Fitting a helical minibinder to an EthD domain

The site considered here, on an EthD domain-containing protein from Bacillales, poses a problem of mixed chemistry. Its helices, strands and loops present nonpolar side chains interspersed with serines, glutamines and charged residues. A binder has to cover such a surface while paying for any water it strips from the polar groups. All structures and binding outcomes described here are computed predictions, not measurements.

The target sequence is: MAKVIVIYDQPKDQEGFEKYYYNVHIPLVQKMPYLKSAEVHRVLQSQNTKDQLFLFDELQFDNPETLSQAMSSPEGIEVQGDVKNLMQYLRKPPVISIVE

The starting minibinder, 75 residues long, is: SPIIKYLTTAIKILQILLKMNADLYDLLEKAPDETYTPEEKRDMKEFLIEQMKKNEAEIKRLEAERKREEAKAKQ

A model of the two together, with the target as the first chain:
């Protein structure tokens, strides 16, 4: 099992972020090959951090190899490039973690 | 070798993430002040530089480990 965890802090433009994220970004994510699940979690509360965590993506793959193949695919490259379009609504880049 | 394949995959993933952050850094360099204030640009760039340094160090570490594993496989 392998996952990509993407963490967004409170956007500077929440309404713009949510509109673009759900209408454009998430549909691109769902086109990636080998994707087993994509779960989106709105943060209710965080503790022991200076950051205002807003939203977590959890993208699950069978193993690091299928995760790597998905990220290298044309669909994966498109998702990665689309983060540039989210940046206009954000104060900082999303935090991306690769986990087992 | 399963270990060499694992290390190769991990290096590839980190290289992808490094390129993504380099592209975001370039975006910030070219963005007009109307899109991002100078303070926002500075803060984002510092964050990206720190993350890219971490990624580069980890790639180097994994490459060295892969080289050691490849040497073992020849014995």
């Amino acid at each position: 099992m392998a996952k990509v965890i993407v963490i967004y802090d409170q956007p500077k433009d929440q309404e713009g972020f949510e509109k673009y994220y759900y209408n454009v970004h998430i549909p691109l994510v769902q086109k990636m090959p080998y994707l087993k699940s994509a779960e989106v979690h709105r943060v209710l509360q965080s503790q022991n951090t200076k950051d205002q965590l807003f939203l977590f993506d959890e993208l699950q793959f069978d193993n690091p190899e299928t995760l790597s193949q998905a990220m290298s695919s044309p669909e994966g490259i498109e998702v990665q490039g689309d983060v540039k379009n989210l940046m206009q609504y954000l104060r900082k880049p999303p935090v991306i973690s690769i986990v087992e | 070798s399963p270990i060499i394949k694992y290390l190769t995959t991990a290096i590839k993933i980190l290289q992808i993430l490094l390129k993504m952050n380099a592209d975001l850094y370039d975006l910030l360099e070219k963005a007009p002040d109307e899109t991002y204030t100078p303070e926002e640009k500075r803060d984002m760039k510092e964050f990206l530089i720190e993350q890219m340094k971490k990624n580069e160090a980890e790639i180097k570490r994994l490459e060295a480990e892969r080289k050691r594993e490849e040497a073992k496989a020849k014995q």

The binder's first helix lays Ile13, Ile16, Leu17, Met20, Leu24 and Leu27 along a surface that includes target Leu67, Met71, Val83, Met87, Ile96 and Ile98. A connecting loop brings binder Tyr36 to target Met87 and Gln88, and the second helix gathers Met44, Phe47 and Leu48 around target Pro93. Each mutant is made from the running best, initially this design, and compared with it.

Leu27Ile leaves predicted affinity about where it was. The leucine lies against target Lys84 and Met87, whereas its isomer, which branches closer to the backbone, reaches only Lys84. The lost contact appears to matter little, and the starting design remains the running best.

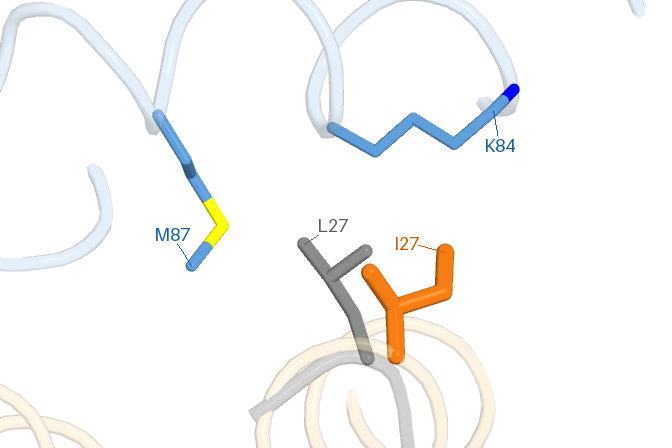
Leu27Ile beside target Lys84 and Met87, with the old side chain in gray, the new one in orange and target residues in blue. Dashes in these pictures mark polar contacts in a single prediction; only those that persist from model to model count as bonds in the text.

Glu34Ser is predicted to be tolerated, without benefit. Neither side chain at this loop position keeps a lasting contact with the target, which probably explains why removing a negative charge makes so little difference. The swap is not carried forward.

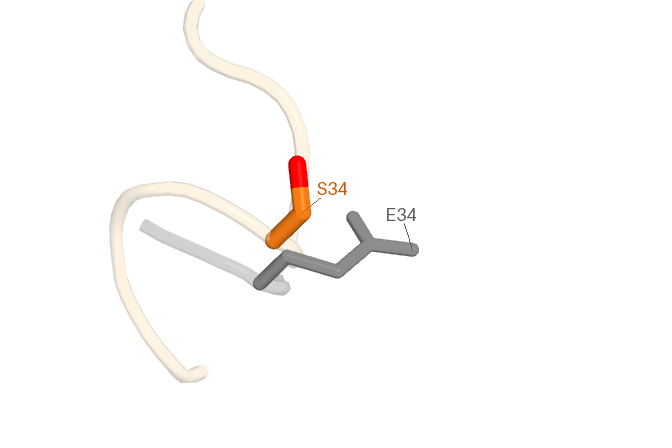
Glu34Ser, with no target residue near enough to be drawn.

The Leu24Ile mutant is expected to bind about as well as the start and is set aside. Leucine meets target Val83, Lys84 and Met87, while isoleucine meets Met87 and Pro93. Binder Leu17 and Met44 also lose some packing, so the interface seems able to absorb a rearrangement around this nonpolar side chain.

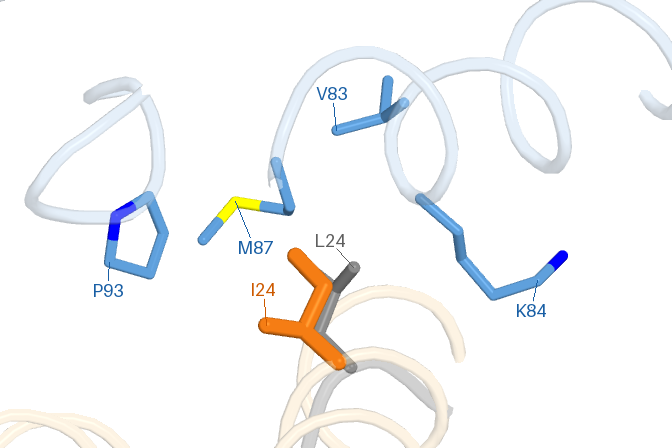
Leu24Ile among target Val83, Lys84, Met87 and Pro93.

For Tyr6Ser, the predicted effect is neutral. The tyrosine forms a hydrogen bond with target Glu100, and the much shorter serine finds no regular partner. Water may satisfy the glutamate about as well as the tyrosine does, leaving that bond with little net value. Tyr6 stays in the binder.

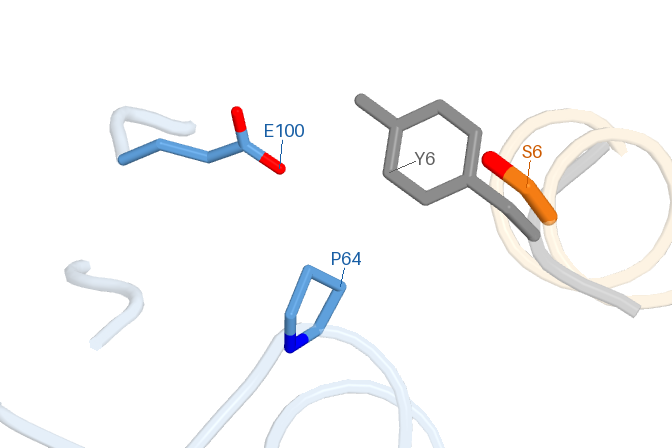
Tyr6Ser with target Pro64 and Glu100.

Phe47Met brings no appreciable change in predicted affinity and is not kept. On the second helix, a ring resting against target Pro93 gives way to a flexible chain lying along target Lys92. The hydrocarbon stem of a lysine can serve as a nonpolar surface, so one contact may be replacing the other.

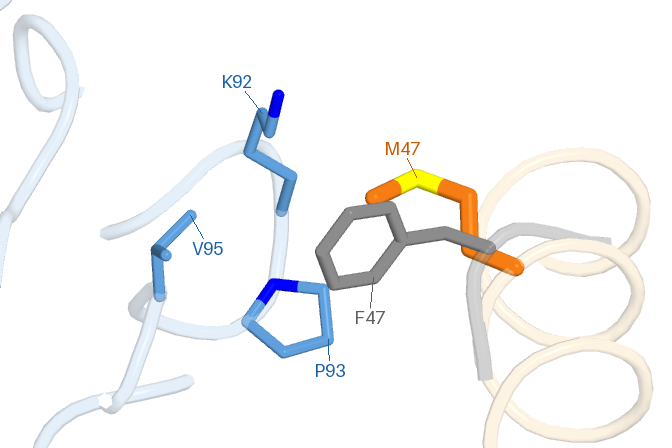
Phe47Met near target Lys92, Pro93 and Val95.

Lys12Glu reverses a charge on the binder's first helix and is predicted to be tolerated. The lysine only grazes target Ser68 and Ser72, while glutamate forms a hydrogen bond with Ser68. Binder Leu17 parts from target Met71, as it does in several of the preceding neutral mutants. With no net gain from these changes, the running best stands.

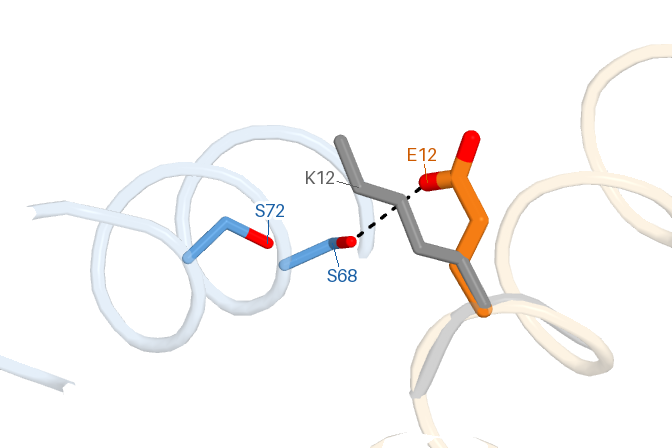
Binder swap Lys12Glu opposite target Ser68 and Ser72.

With Ile13Arg, predicted affinity falls. Isoleucine sits against target Leu67, Ser68 and Ile98. Arginine keeps these neighbours, reaches target Met71 and hydrogen-bonds to Ser68, but binder Thr9 loses target Pro64 and binder Leu17 loses target Ile98. A long, charged side chain in largely nonpolar surroundings probably costs more than its new contacts repay, and isoleucine is retained.

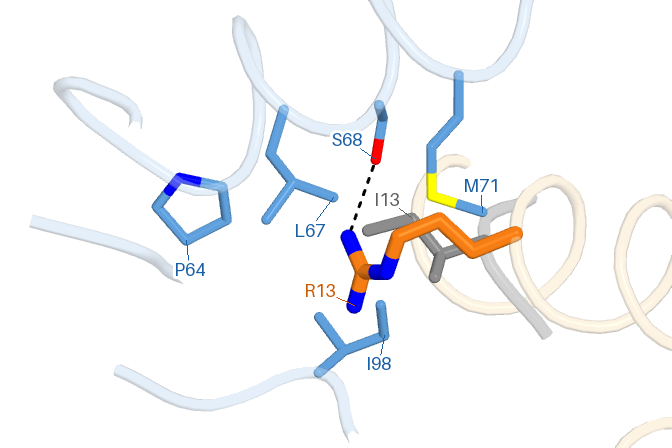
Ile13Arg amid target Pro64, Leu67, Ser68, Met71 and Ile98.

The Leu27Tyr + Tyr36Phe mutant is expected to be a stronger binder and becomes the running best. Binder Tyr27 keeps target Lys84 but gives up Met87, which binder Leu28 now touches. In the loop, Phe36 covers target Met87 and Gln88 as the tyrosine did, without a hydroxyl to accommodate. A better nonpolar fit around that methionine is plausible, but neither swap can be credited separately.

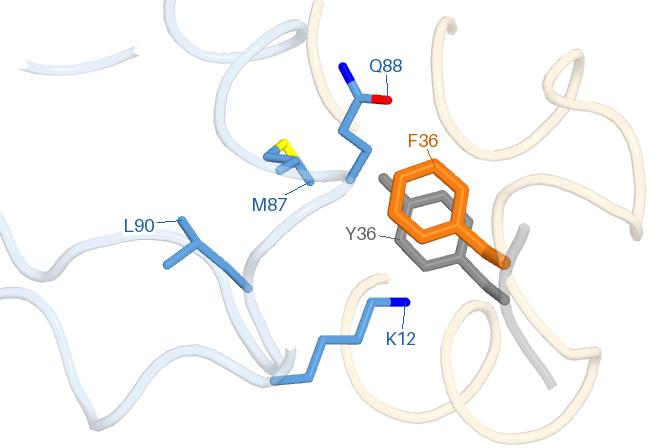
Tyr36Phe with target Lys12, Met87, Gln88 and Leu90.

Predicted affinity holds steady with the binder swap Lys12Leu. Like the lysine, leucine merely brushes target Ser68 and Ser72. Positive, negative and nonpolar side chains have now fared alike here, suggesting a position at the margin of the interface. The lysine stays.

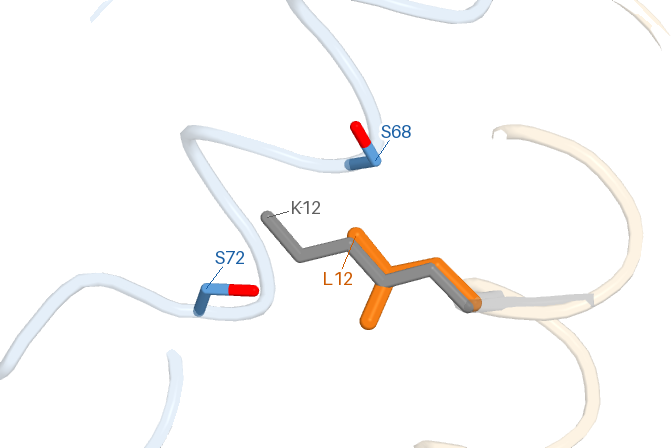
Binder swap Lys12Leu beside target Ser68 and Ser72.

Tyr6Phe + Tyr27Glu is predicted to be damaging and is discarded. Either ring at binder position 6 makes only glancing contact with target Glu100. Glu27 still lies against target Lys84, though no salt bridge appears, and binder Leu28 loses target Met87. The earlier tolerance of Tyr6Ser makes position 27 the likelier cause, but this pair does not isolate it.

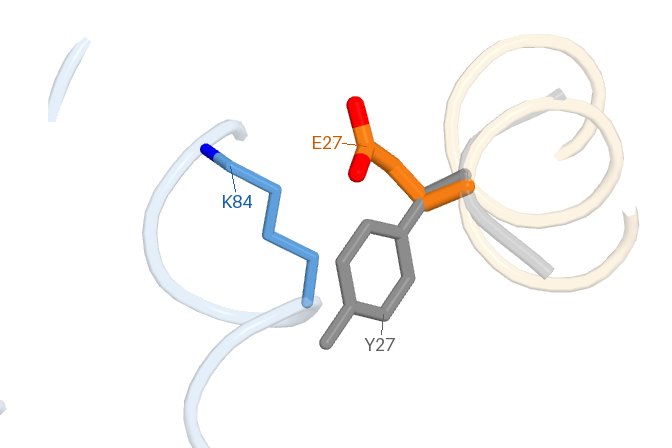
Tyr27Glu next to target Lys84.

Ile16Tyr has a neutral predicted effect. The larger side chain preserves the contact with target Met71 and extends to Ser72, while binder Ile13 also comes to touch that methionine. There seems to be room for a ring here but no reward for it, and the swap is dropped.

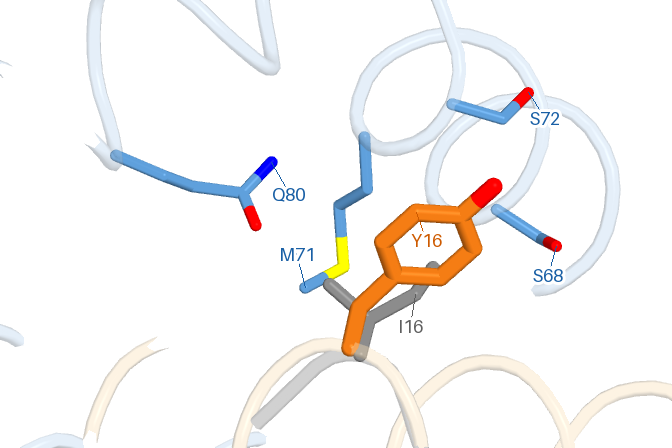
Ile16Tyr with target Ser68, Met71, Ser72 and Gln80.

The Ile16Leu mutant is expected to be neither a stronger nor a weaker binder. Leucine reproduces the tyrosine's pattern, adding target Ser72 to Met71, with binder Ile13 again joining in at the methionine. Covering Met71 may be all this position needs to do, and the existing isoleucine, which is kept, already does it.

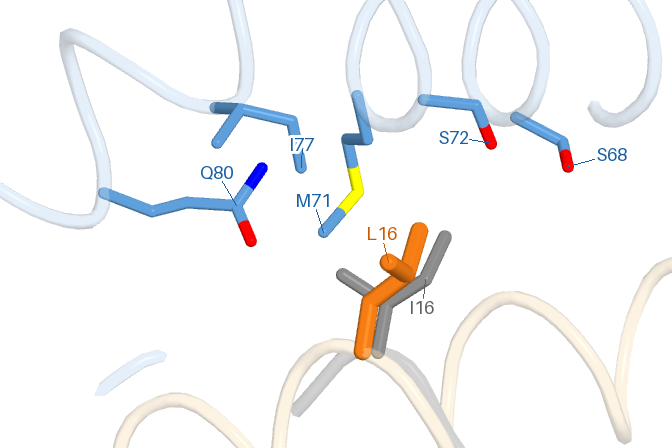
Ile16Leu with target Ser68, Met71, Ser72, Ile77 and Gln80.

For Leu24Ser, the predicted effect is negative. In the running best, leucine rests on target Val83 and Lys84. Serine touches only target Met87, and binder Leu17 also comes away from target Met71 and Ile98. Since isoleucine was tolerated despite similar shifts, the likely problem is the loss of nonpolar bulk, perhaps compounded by serine's weaker preference for helices. Leucine remains.

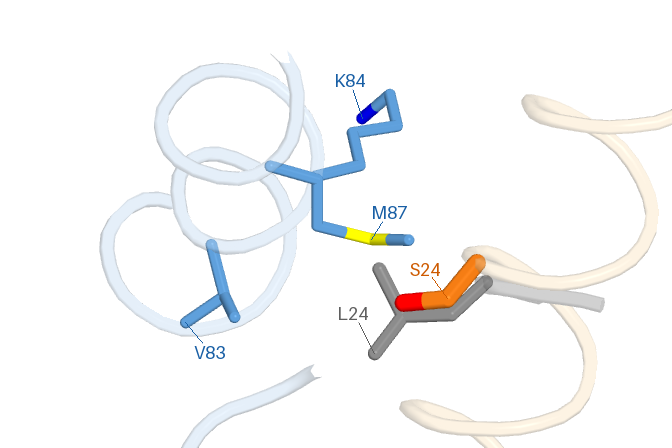
Leu24Ser facing target Val83, Lys84 and Met87.

Ile13Trp makes predicted affinity fall sharply and is rejected. The indole keeps target Leu67 and Ile98, loses Ser68 and spreads onto Met71 and Ile96. Binder Leu17, one helical turn away, exchanges target Met71 and Ile98 for Ile96. Together with the arginine result, this suggests that space at position 13 is limited, and that even a hydrophobic side chain disturbs its neighbours if it is too large.

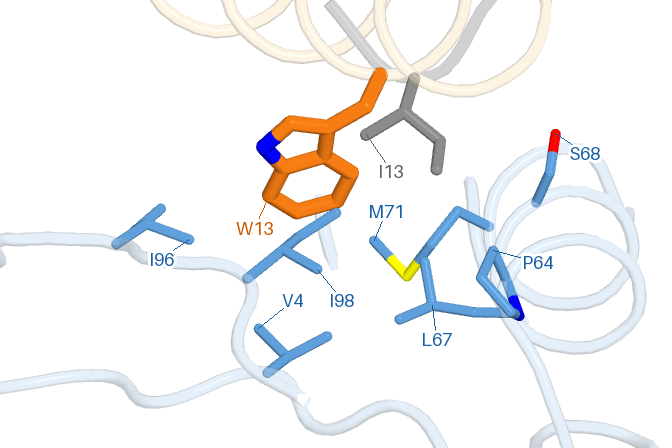
Ile13Trp among target Val4, Pro64, Leu67, Ser68, Met71, Ile96 and Ile98.

Phe47Asp is predicted to be tolerated. The ring spans target Pro93 and Val95 in the running best, whereas aspartate reaches only Pro93. That both methionine and a small charged residue can stand in suggests a partly solvated position that contributes little, despite its visible packing. The running best is unchanged.

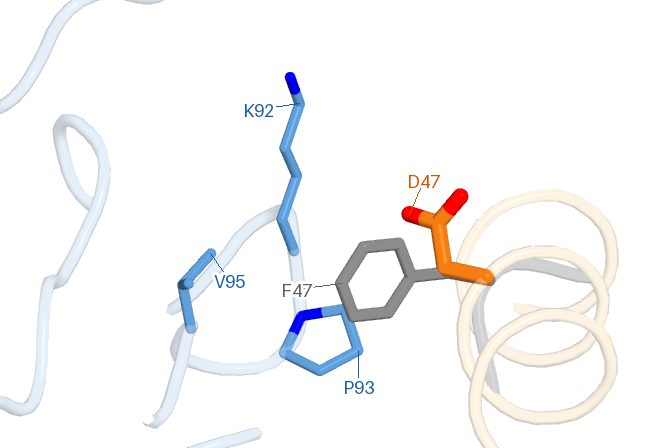
Phe47Asp near target Lys92, Pro93 and Val95.

With Met20Leu, predicted affinity rises, and the swap is carried forward. Leucine retains target Gln80 and Val83 but no longer reaches Ile96, so the contacts alone do not explain the gain. One possibility is that leucine, with fewer rotatable bonds than methionine, gives up less freedom on binding.

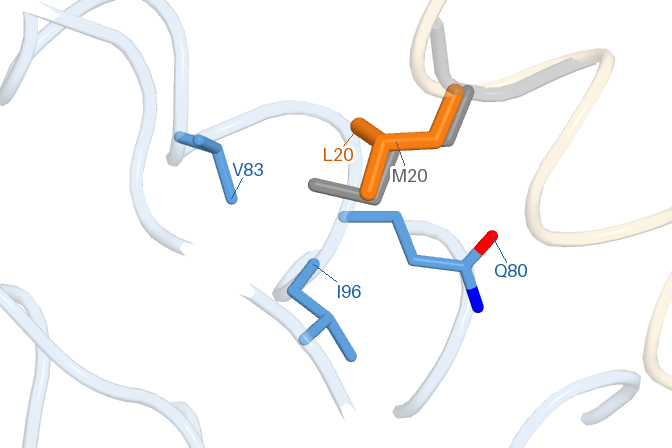
Met20Leu with target Gln80, Val83 and Ile96.

Leu17Ile is predicted to be advantageous and joins the running best. At this stage the leucine touches only target Ile98, while isoleucine bridges Ile98 and Met71. Binder Tyr6 and Ile13 also settle against target Pro64. The isomers match in size and polarity, so shape is the probable cause, with the earlier branch perhaps seating this stretch of helix more snugly.

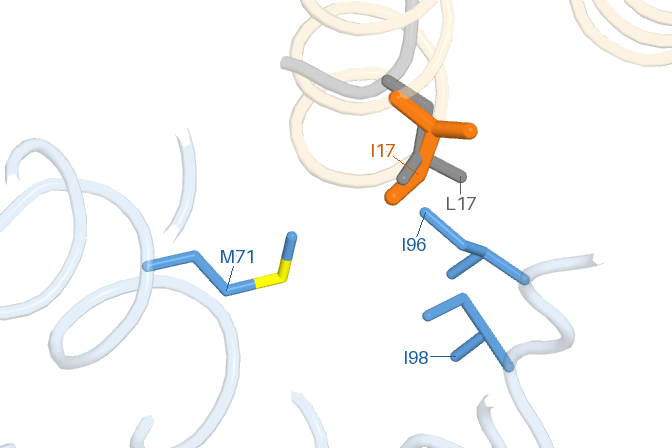
Leu17Ile beside target Met71, Ile96 and Ile98.

The predicted effect of Ala10Met is positive, and the swap is kept. Alanine has no consistent contact with the target, and methionine only skims target Pro64 and Ile98. Elsewhere, binder Ile17 gains target Ile96, while binder Tyr6 and Glu40 lose packing against target Glu100 and Lys12, respectively. The longer side chain may extend the nonpolar patch, though such light contact explains the result only weakly.

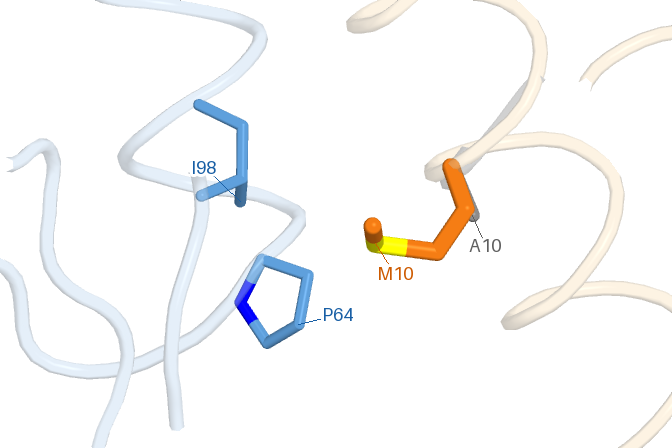
Ala10Met near target Pro64 and Ile98.

The best design overall carries Ala10Met + Leu17Ile + Met20Leu + Leu27Tyr + Tyr36Phe. It is expected to be a far stronger binder than the start, and its interface is modelled with confidence. Its sequence is: SPIIKYLTTMIKILQIILKLNADLYDYLEKAPDETFTPEEKRDMKEFLIEQMKKNEAEIKRLEAERKREEAKAKQ

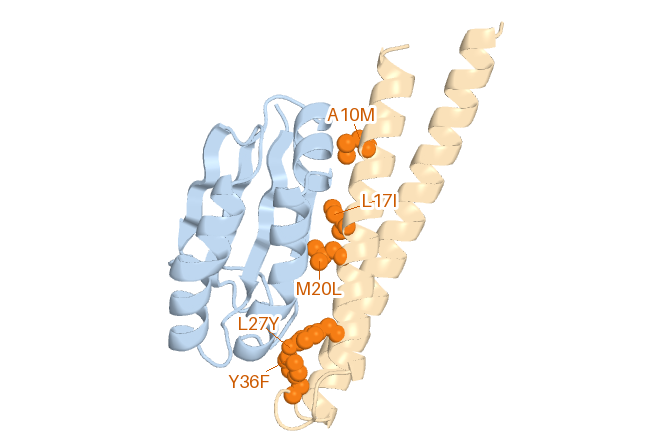
The whole final complex, with the target in pale blue, the binder in pale orange and side chains that differ from the start as orange spheres.

For this target, the predictions favor a closely fitted aliphatic stripe along the binder's first helix. Isoleucine suits position 13, against target Pro64, Leu67, Ser68 and Ile98, and position 17, against target Ile96 and Ile98. Leucine suits positions 20 and 24, around target Val83, and methionine is preferred to alanine at position 10. Farther along, binder Tyr27 and Phe36 are favored as a pair, covering target Lys84, Met87 and Gln88 with help from binder Leu28. The second helix adds Met44 and Leu48 against target Pro93, and a salt bridge from Glu40 to target Lys12, although no swap tests these.

Binder positions 6, 12, 16, 34 and 47 accept varied side chains with little predicted consequence, and extra contacts or hydrogen bonds do not by themselves raise predicted affinity. The changes to avoid are a long charged or bulky aromatic residue at position 13, a small polar one at 24 and, less certainly, glutamate at 27. At the centre of this site, the predictions favor medium-sized nonpolar side chains whose branching matches the surface beneath them.